Tuning a minibinder against a Xanthocytophaga PsbP C-terminal domain-containing protein

A phenylalanine sits on a helix of this target, its greasy ring facing the binder and a loop lying nearby. The target is a PsbP C-terminal domain-containing protein from Xanthocytophaga, possibly just one domain of it, and the binder is a 63-residue, two-helix minibinder. All structures and binding effects here are computed rather than measured, so they could be mistaken.

Target sequence: MGFQLKIFLFVLTVWGVGFQGIPKLKKTKLTDQITVSLPDDFHPMTDDEIAAKYFVSRKPTASFSSADRVADFSFNQTTTPGRQQDLAMLKDFFKSGIRSNFTKVDFIQEGVVQINERDFIVLEYTAELRDEDPNSANKGITRQYSYIVYTTIRNKVNVMAFNCPVQVREHWQPIAKEVMNSIKISGK

Starting binder: MTKEELLEKMEDKMNEVLDEFRKMYKNGKSPEANKKIDELMKEMSEIIIEIMGVDKEEFKKFQ

Structure prediction before any mutation:
């Protein structure tokens, strides 16, 4: 019962860790023109989940979260005007907005990239926000990982964002990259 | 100020910031343009904070 059993259990443990990497992604329709592939355990947020997570004035067009509600994906059709030729300027505008909203921001990548034959702004970063609400139960520093892509559709900015706490970034960051690379937009 | 007035004020400020970015891209980057943009971004952030305060008050009414 001794040495051979311990070796067997060690081998199984190593193999189990190796297979927890990449979840299966499921194609999800955001609009008649826009699809994204999300992990199997992502579900559309209910109104109560949205109310718990977003301010009323910042409610996304659509939002999804993992089963444990640790990671989320959101989609916003905004009224911000813009054309595809404006993406470099818009990148600087959105980057400045991100910097102003957080106490510390560390950009991992920024630029204009092509995803499935369409140009997107990509802003990937970690950010810190100090909770200064005196009525908040959690007066601490919140650290988030964000992978955000922006494009223009019919001269308006559309935003898709993947967020999770920094503490679980190592797990979610490769998934966020695959999610964003799965975005397809039909038409112009 | 009402929520609707704050949202209109925020949109007006956002367009003002976008116009400064358009000017900077047309005329070139400068310390003066960057300073103007920083001031406008601070003003926009202050409006966003006011809007979030109104949303918190509305949320309390439904508790």
């Amino acid at each position: 019962m001794g040495f051979q059993l311990k070796i067997f259990l060690f081998v199984l443990t190593v193999w189990g860790v190796g297979f927890q990497g990449i979840p299966k992604l499921k194609k999800t329709k955001l609009t008649d023109q826009i699809t994204v592939s999300l992990p199997d355990d992502f579900h559309p947020m209910t109104d109560d989940e949205i109310a718990a997570k977003y301010f009323v004035s910042r409610k996304p067009t659509a939002s999804f979260s993992s089963a444990d509600r640790v990671a989320d994906f959101s989609f916003n059709q905004t009224t911000t005007p813009g054309r595809q030729q404006d993406l470099a300027m818009l990148k600087d505008f959105f980057k400045s907005g991100i910097r102003s909203n957080f106490t510390k921001v560390d950009f991992i990548q920024e630029g204009v990239v092509q995803i499935n034959e369409r140009d997107f702004i990509v802003l990937e970063y970690t950010a810190e926000l100090r909770d200064e609400d005196p009525n908040s139960a959690n007066k601490g520093i919140t650290r988030q990982y964000s992978y955000i892509v922006y494009t223009t559709i019919r001269n308006k900015v559309n935003v898709m964002a993947f967020n999770c706490p920094v503490q679980v970034r190592e797990h979610w960051q490769p998934i966020a990259k695959e999610v964003m690379n799965s975005i397809k937009i039909s038409g112009k | 100020m009402t929520k609707e007035e704050l949202l209109e004020k925020m949109e007006d400020k956002m367009n003002e910031v976008l116009d400064e970015f358009r000017k900077m891209y047309k005329n070139g980057k400068s310390p003066e343009a960057n300073k103007k943009i920083d001031e406008l971004m601070k003003e926009m952030s202050e409006i966003i904070i006011e809007i979030m305060g109104v949303d918190k008050e509305e949320f309390k009414k439904f508790q």

That ring is the target's Phe93, and the binder's Met14, Val17, Leu18 and Phe21 start out against it. The binder's second helix runs past the target's Ser96 and Ser100 to the loop spanning Phe55 to Arg58. Every swap is on the binder and is made on the current lead.

Step 1 combines E11A and F21K. Glu11 only grazes the target's Thr79, while Phe21 rests on its Met89, Asp92 and Phe93. Against the target, the variant shows a large predicted loss in affinity. No reliable pose emerges. Putting a charge on a largely hydrophobic patch is the likely problem, though the two swaps cannot be separated here.

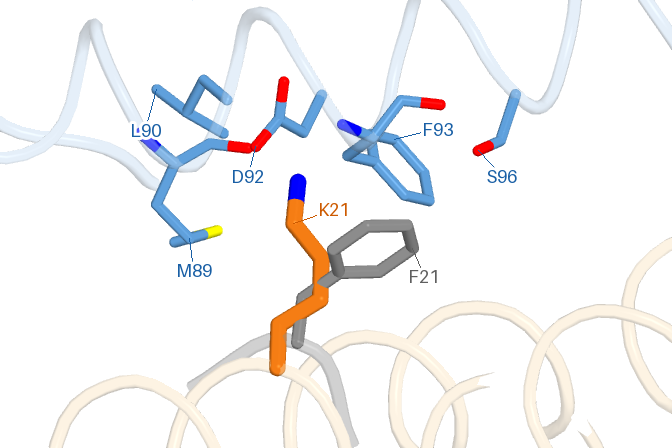
F21K overlaid on the earlier pose by target Met89, Asp92 and Phe93, with the old side chain gray, the new one orange and the target's residues blue. Only one of the repeated predictions is pictured each time, with dashes for its possible hydrogen bonds; the description keeps to bonds found in a majority of the models.

Step 2 pairs R22S with I51M. Arg22 brushes the target's Pro81 and Met89, and Ile51 brushes its Ser57. Relative to the current lead, the pair is predicted to strongly disfavor complex formation. The binder cannot be placed with confidence, and such light contacts don't explain why.

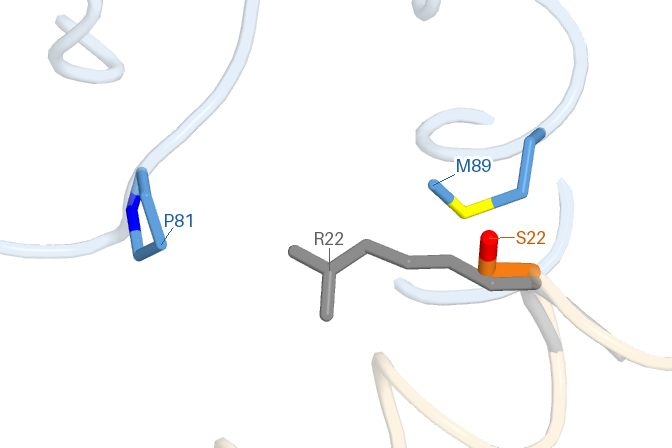
R22S beside target Pro81 and Met89.

Step 3 tries R22Q with I48L. Arg22 has the same light contacts, and Ile48 just reaches the target's Arg58 and Asn101. With these swaps in place, the binder is expected to bind far more loosely, again without a dependable pose. Both steps that remove Arg22 go badly, hinting that its length or charge matters, but neither changes it alone.

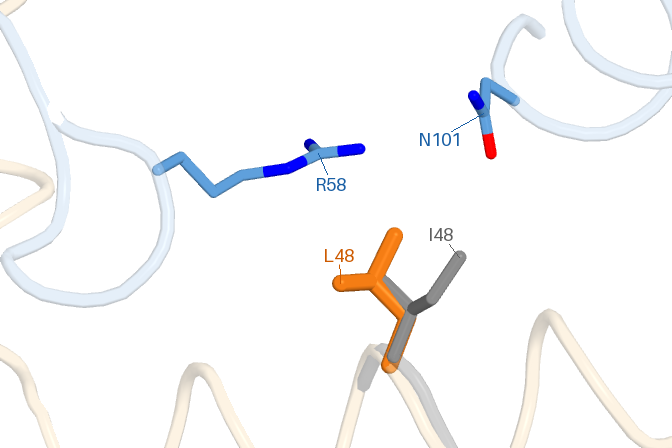
I48L overlaid on the earlier pose, near target Arg58 and Asn101.

Step 4 is S45A plus I48M. Ser45 hydrogen-bonds to the target's Ser100, and Ile48 skims its Arg58 and Asn101. Predicted affinity is about unchanged, so the starting design stays. Ala45 has no steady contact, while Met48 settles against Arg58. Extra packing may offset the lost hydrogen bond, or neither may matter much.

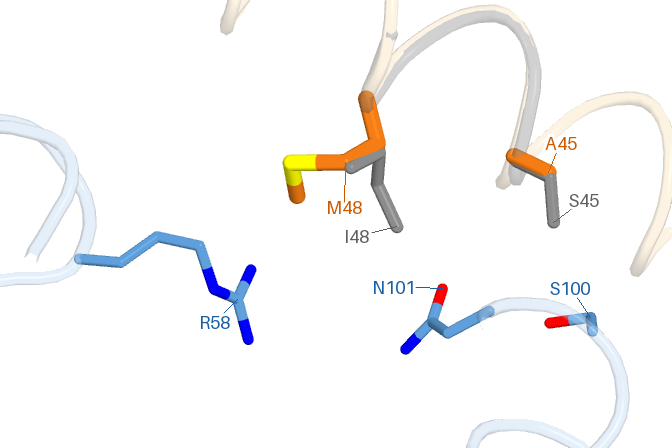
I48M and S45A with target Arg58, Ser100 and Asn101.

Step 5 makes F21D alone, replacing the ring that lies on the target's Met89, Asp92 and Phe93. In the model, this strongly disfavors complex formation. The binder takes a different pose, with Asp21 against the target's Val56. A short carboxylate probably cannot cover the original patch and would repel Asp92. This time the cost belongs to position 21 alone.

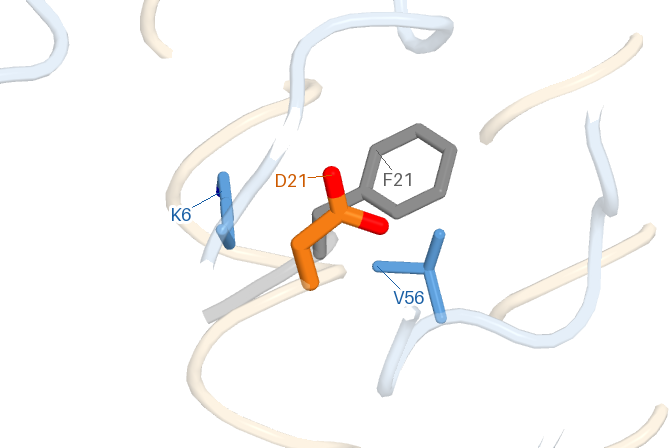
F21D in a superposition of the two binders, with target Lys6 and Val56.

Step 6 brings I48W and M52I. Ile48 is only marginally in touch with the target's Arg58 and Asn101, and Met52 leans on its Phe55. The binder is now predicted to bind more tightly, and this becomes the current lead. Trp48 lies against the target's Ser57 and Arg58, and Ile52 keeps the Phe55 contact. Elsewhere, the binder's Lys3 hydrogen-bonds to Ser57 and its Leu18 meets Pro81. The broad indole plausibly fills space that isoleucine leaves open, though Ile52 may contribute.

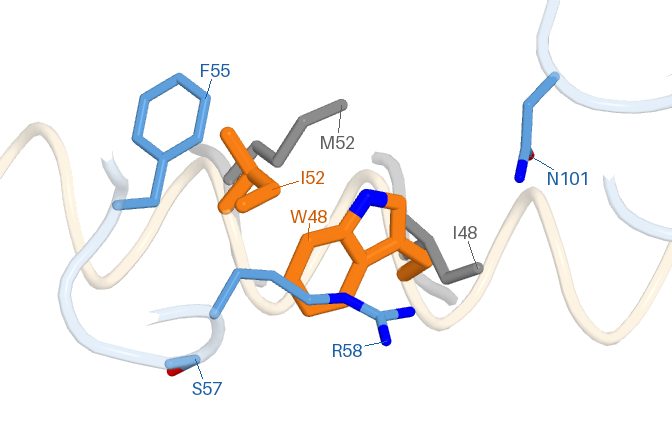
I48W and M52I among target Phe55, Ser57, Arg58 and Asn101.

Step 7 introduces I49R and E57R, at positions with no steady target contact. The variant comes out with a computed loss in affinity and is dropped. Neither arginine finds a partner, so contacts don't account for the result. Added positive charge or disturbed packing within the binder might.

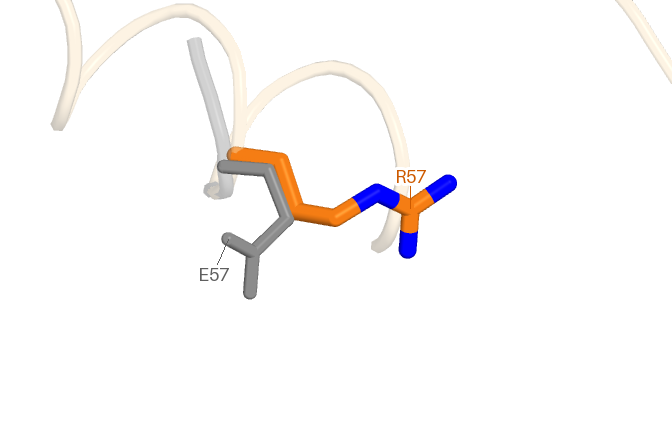
E57R, with no target residue close enough to draw.

Step 8 combines S45A and W48F. In the current lead, Ser45 lightly touches the target's Ser100 and Asn101, and Trp48 covers its Ser57 and Arg58. The pair is predicted to disfavor complex formation and is set aside. Ala45 loses contact, and Phe48 keeps only Arg58. The binder's Lys3 loses its hydrogen bond, and its Lys56 trades the target's Phe55 for a salt bridge with Asp133. Since S45A appears in a neutral pair in step 4, the smaller ring is the likelier cause.

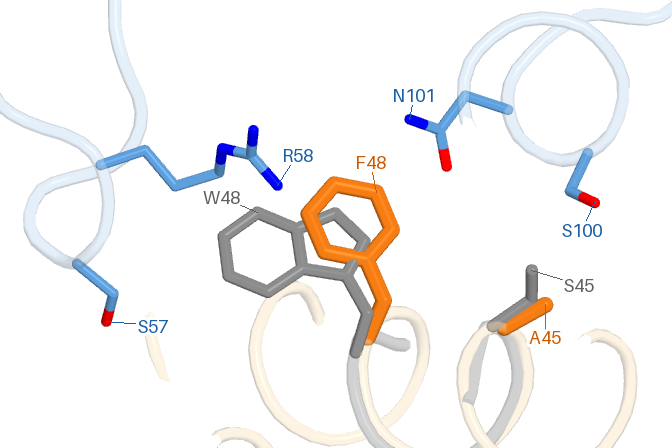
W48F and S45A with target Ser57, Arg58, Ser100 and Asn101.

Step 9 is E8N with M41L. Glu8 has no stable partner, and Met41 sits on the target's Ser96 and Gly97. With both swaps, the modelled binder holds on more tightly and becomes the current lead. The pose shifts: Asn8 hydrogen-bonds to the target's Arg58, and Leu41 rests on Ser96 and Ser100. The binder's Glu4 gains a salt bridge with Arg58, its Leu7 meets Ser57, and its Lys3 moves from Ser57 to the Phe55 backbone. In exchange, the binder's Leu18 leaves Pro81 and its Tyr25 loses a bond to the Ala88 backbone. A closer fit of the first helix to the loop may explain the gain, but neither swap can claim it alone.

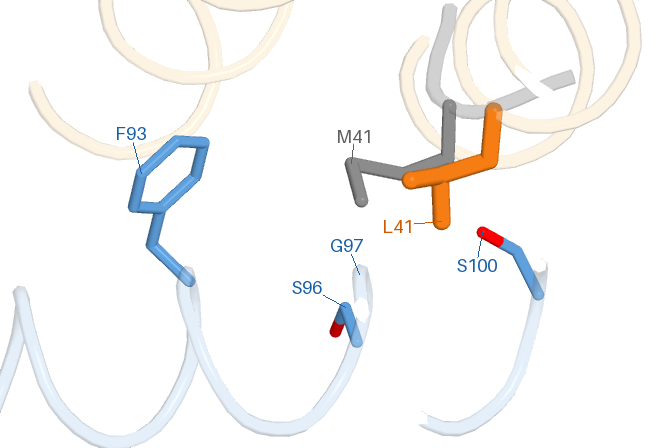
M41L against target Phe93, Ser96, Gly97 and Ser100.

Step 10 tries I49V and K56R. Ile49 has no lasting target contact, while Lys56 now forms a salt bridge with the target's Asp131. Computed affinity hardly moves, and the current lead stays. Val49 remains out of contact, and Arg56 only grazes the target's Asp133 and Ser136. The salt bridge seems dispensable, perhaps because it is exposed to water.

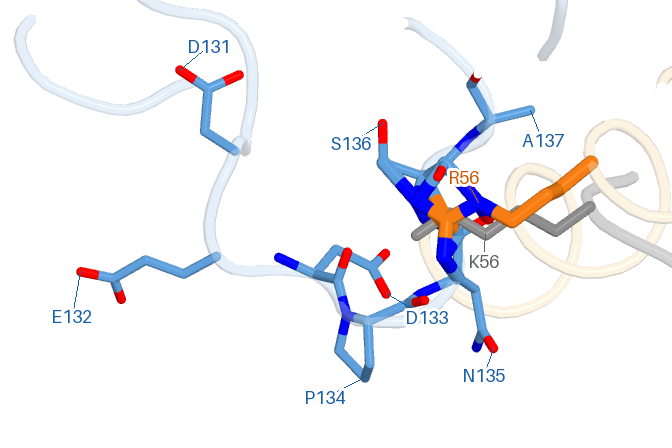
K56R beside the target stretch from Asp131 to Ala137.

Step 11 makes N27D, at a position with no steady hold on the target. The prediction leaves complex formation essentially unaffected, and the swap is not kept. Asp27 finds no partner either, as you might expect away from the interface.

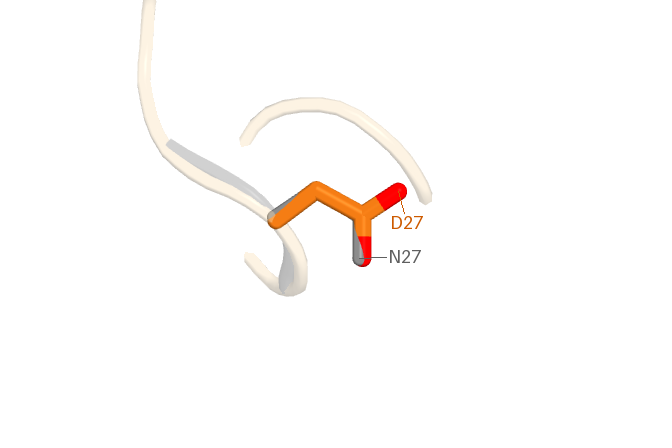
N27D, with no target residue within drawing range.

Step 12 pairs V17N with I52M. Val17 rests on the target's Phe93, and Ile52 now just brushes its Val56. This binder is expected to bind more loosely, so the current lead stands. Asn17 still lies on Phe93, and Met52 presses against Val56. A polar amide probably suits the ring less well than valine, although the return to methionine could share the cost.

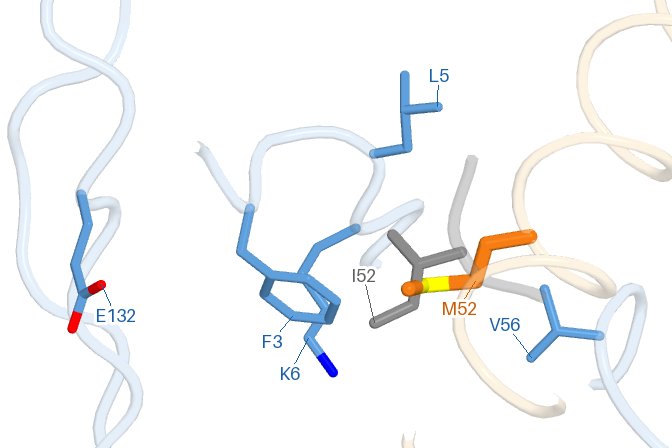
I52M with nearby target residues, including Val56 and Glu132.

Step 13 is D55G alone. The binder's Asp55 lies against the target's Phe55 and Val56. The variant shows a predicted gain in affinity and becomes the current lead. Gly55 scarcely touches either residue, but the binder's Phe59 now reaches the target's Phe55. Removing a carboxylate from a hydrophobic spot likely helps and may make room for the rings to meet.

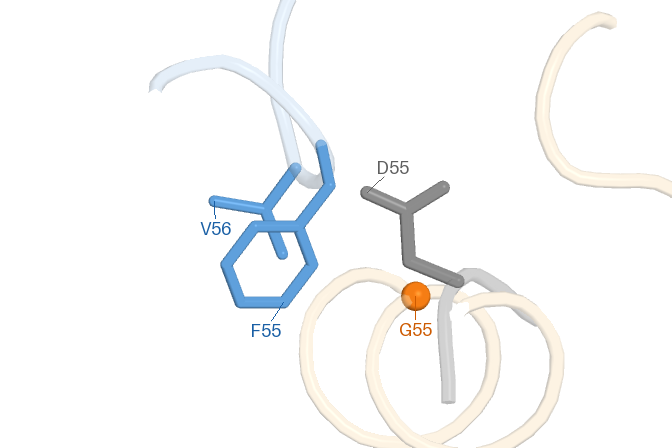
D55G next to target Phe55 and Val56.

Step 14 combines M10Y and S45G. Met10 has no steady target contact, and Ser45 hydrogen-bonds to the backbone of the target's Ser100. Modelled complex formation is about the same, and neither swap is kept. Tyr10 hydrogen-bonds to the target's Asn101, while Gly45 only skims Ser100. One bond may simply replace the other.

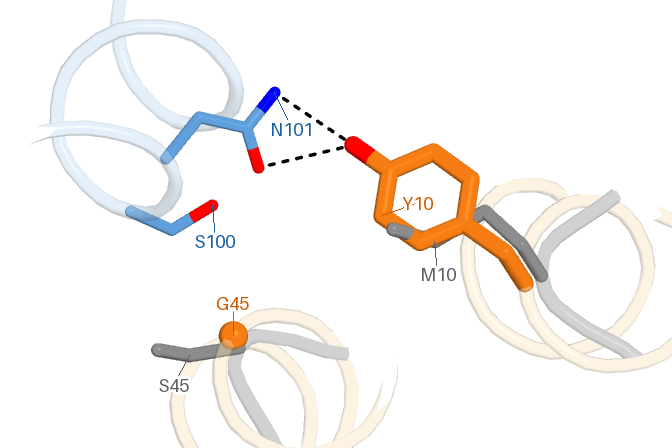
S45G and M10Y by target Ser100 and Asn101.

Step 15 makes F59Y, altering the ring that lies on the target's Phe55. The binder is predicted to bind about as before, so Phe59 stays. Tyr59 rests on the target's Ala52 instead, apparently an even trade.

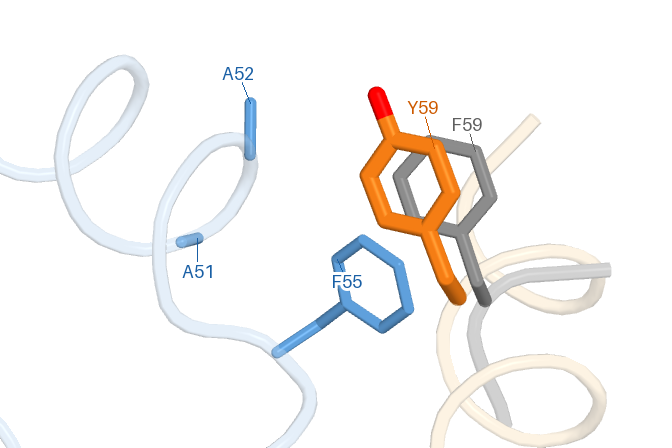
F59Y near target Ala51, Ala52 and Phe55.

The best design overall comes from step 13 and carries E8N, M41L, I48W, M52I and D55G. Its predicted binding is far better than the start's, and its interface is modelled with confidence.

Final binder: MTKEELLNKMEDKMNEVLDEFRKMYKNGKSPEANKKIDELLKEMSEIWIEIIGVGKEEFKKFQ

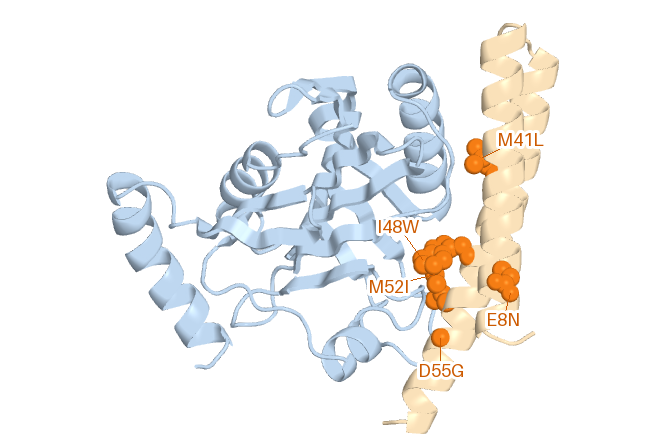
The final complex, with the target pale blue, the binder pale orange and side chains that differ from the start as orange spheres.

For this target, the predictions favor hydrophobic cover over Met89 and Phe93, supplied by the binder's Val17, Leu18 and Phe21, with Tyr25 hydrogen-bonding to the target's Asp92. Avoid charge at binder position 21, and be wary of a polar residue at 17 or of replacing Arg22.

At the loop, the favored designs surround the target's Arg58 with acidic and polar groups from the binder's Glu4, Asn8 and Glu11. They put a large aromatic at binder position 48, where tryptophan ends up on the target's Val56 and Asn101, and leucine at 41 against its Ser96 and Ser100. Glycine is preferred to aspartate at binder position 55, with an aromatic at 59 near the target's Phe55. The polar contacts of the binder's Ser45 and Lys56 look negotiable, while adding arginines together at 49 and 57 is disfavored.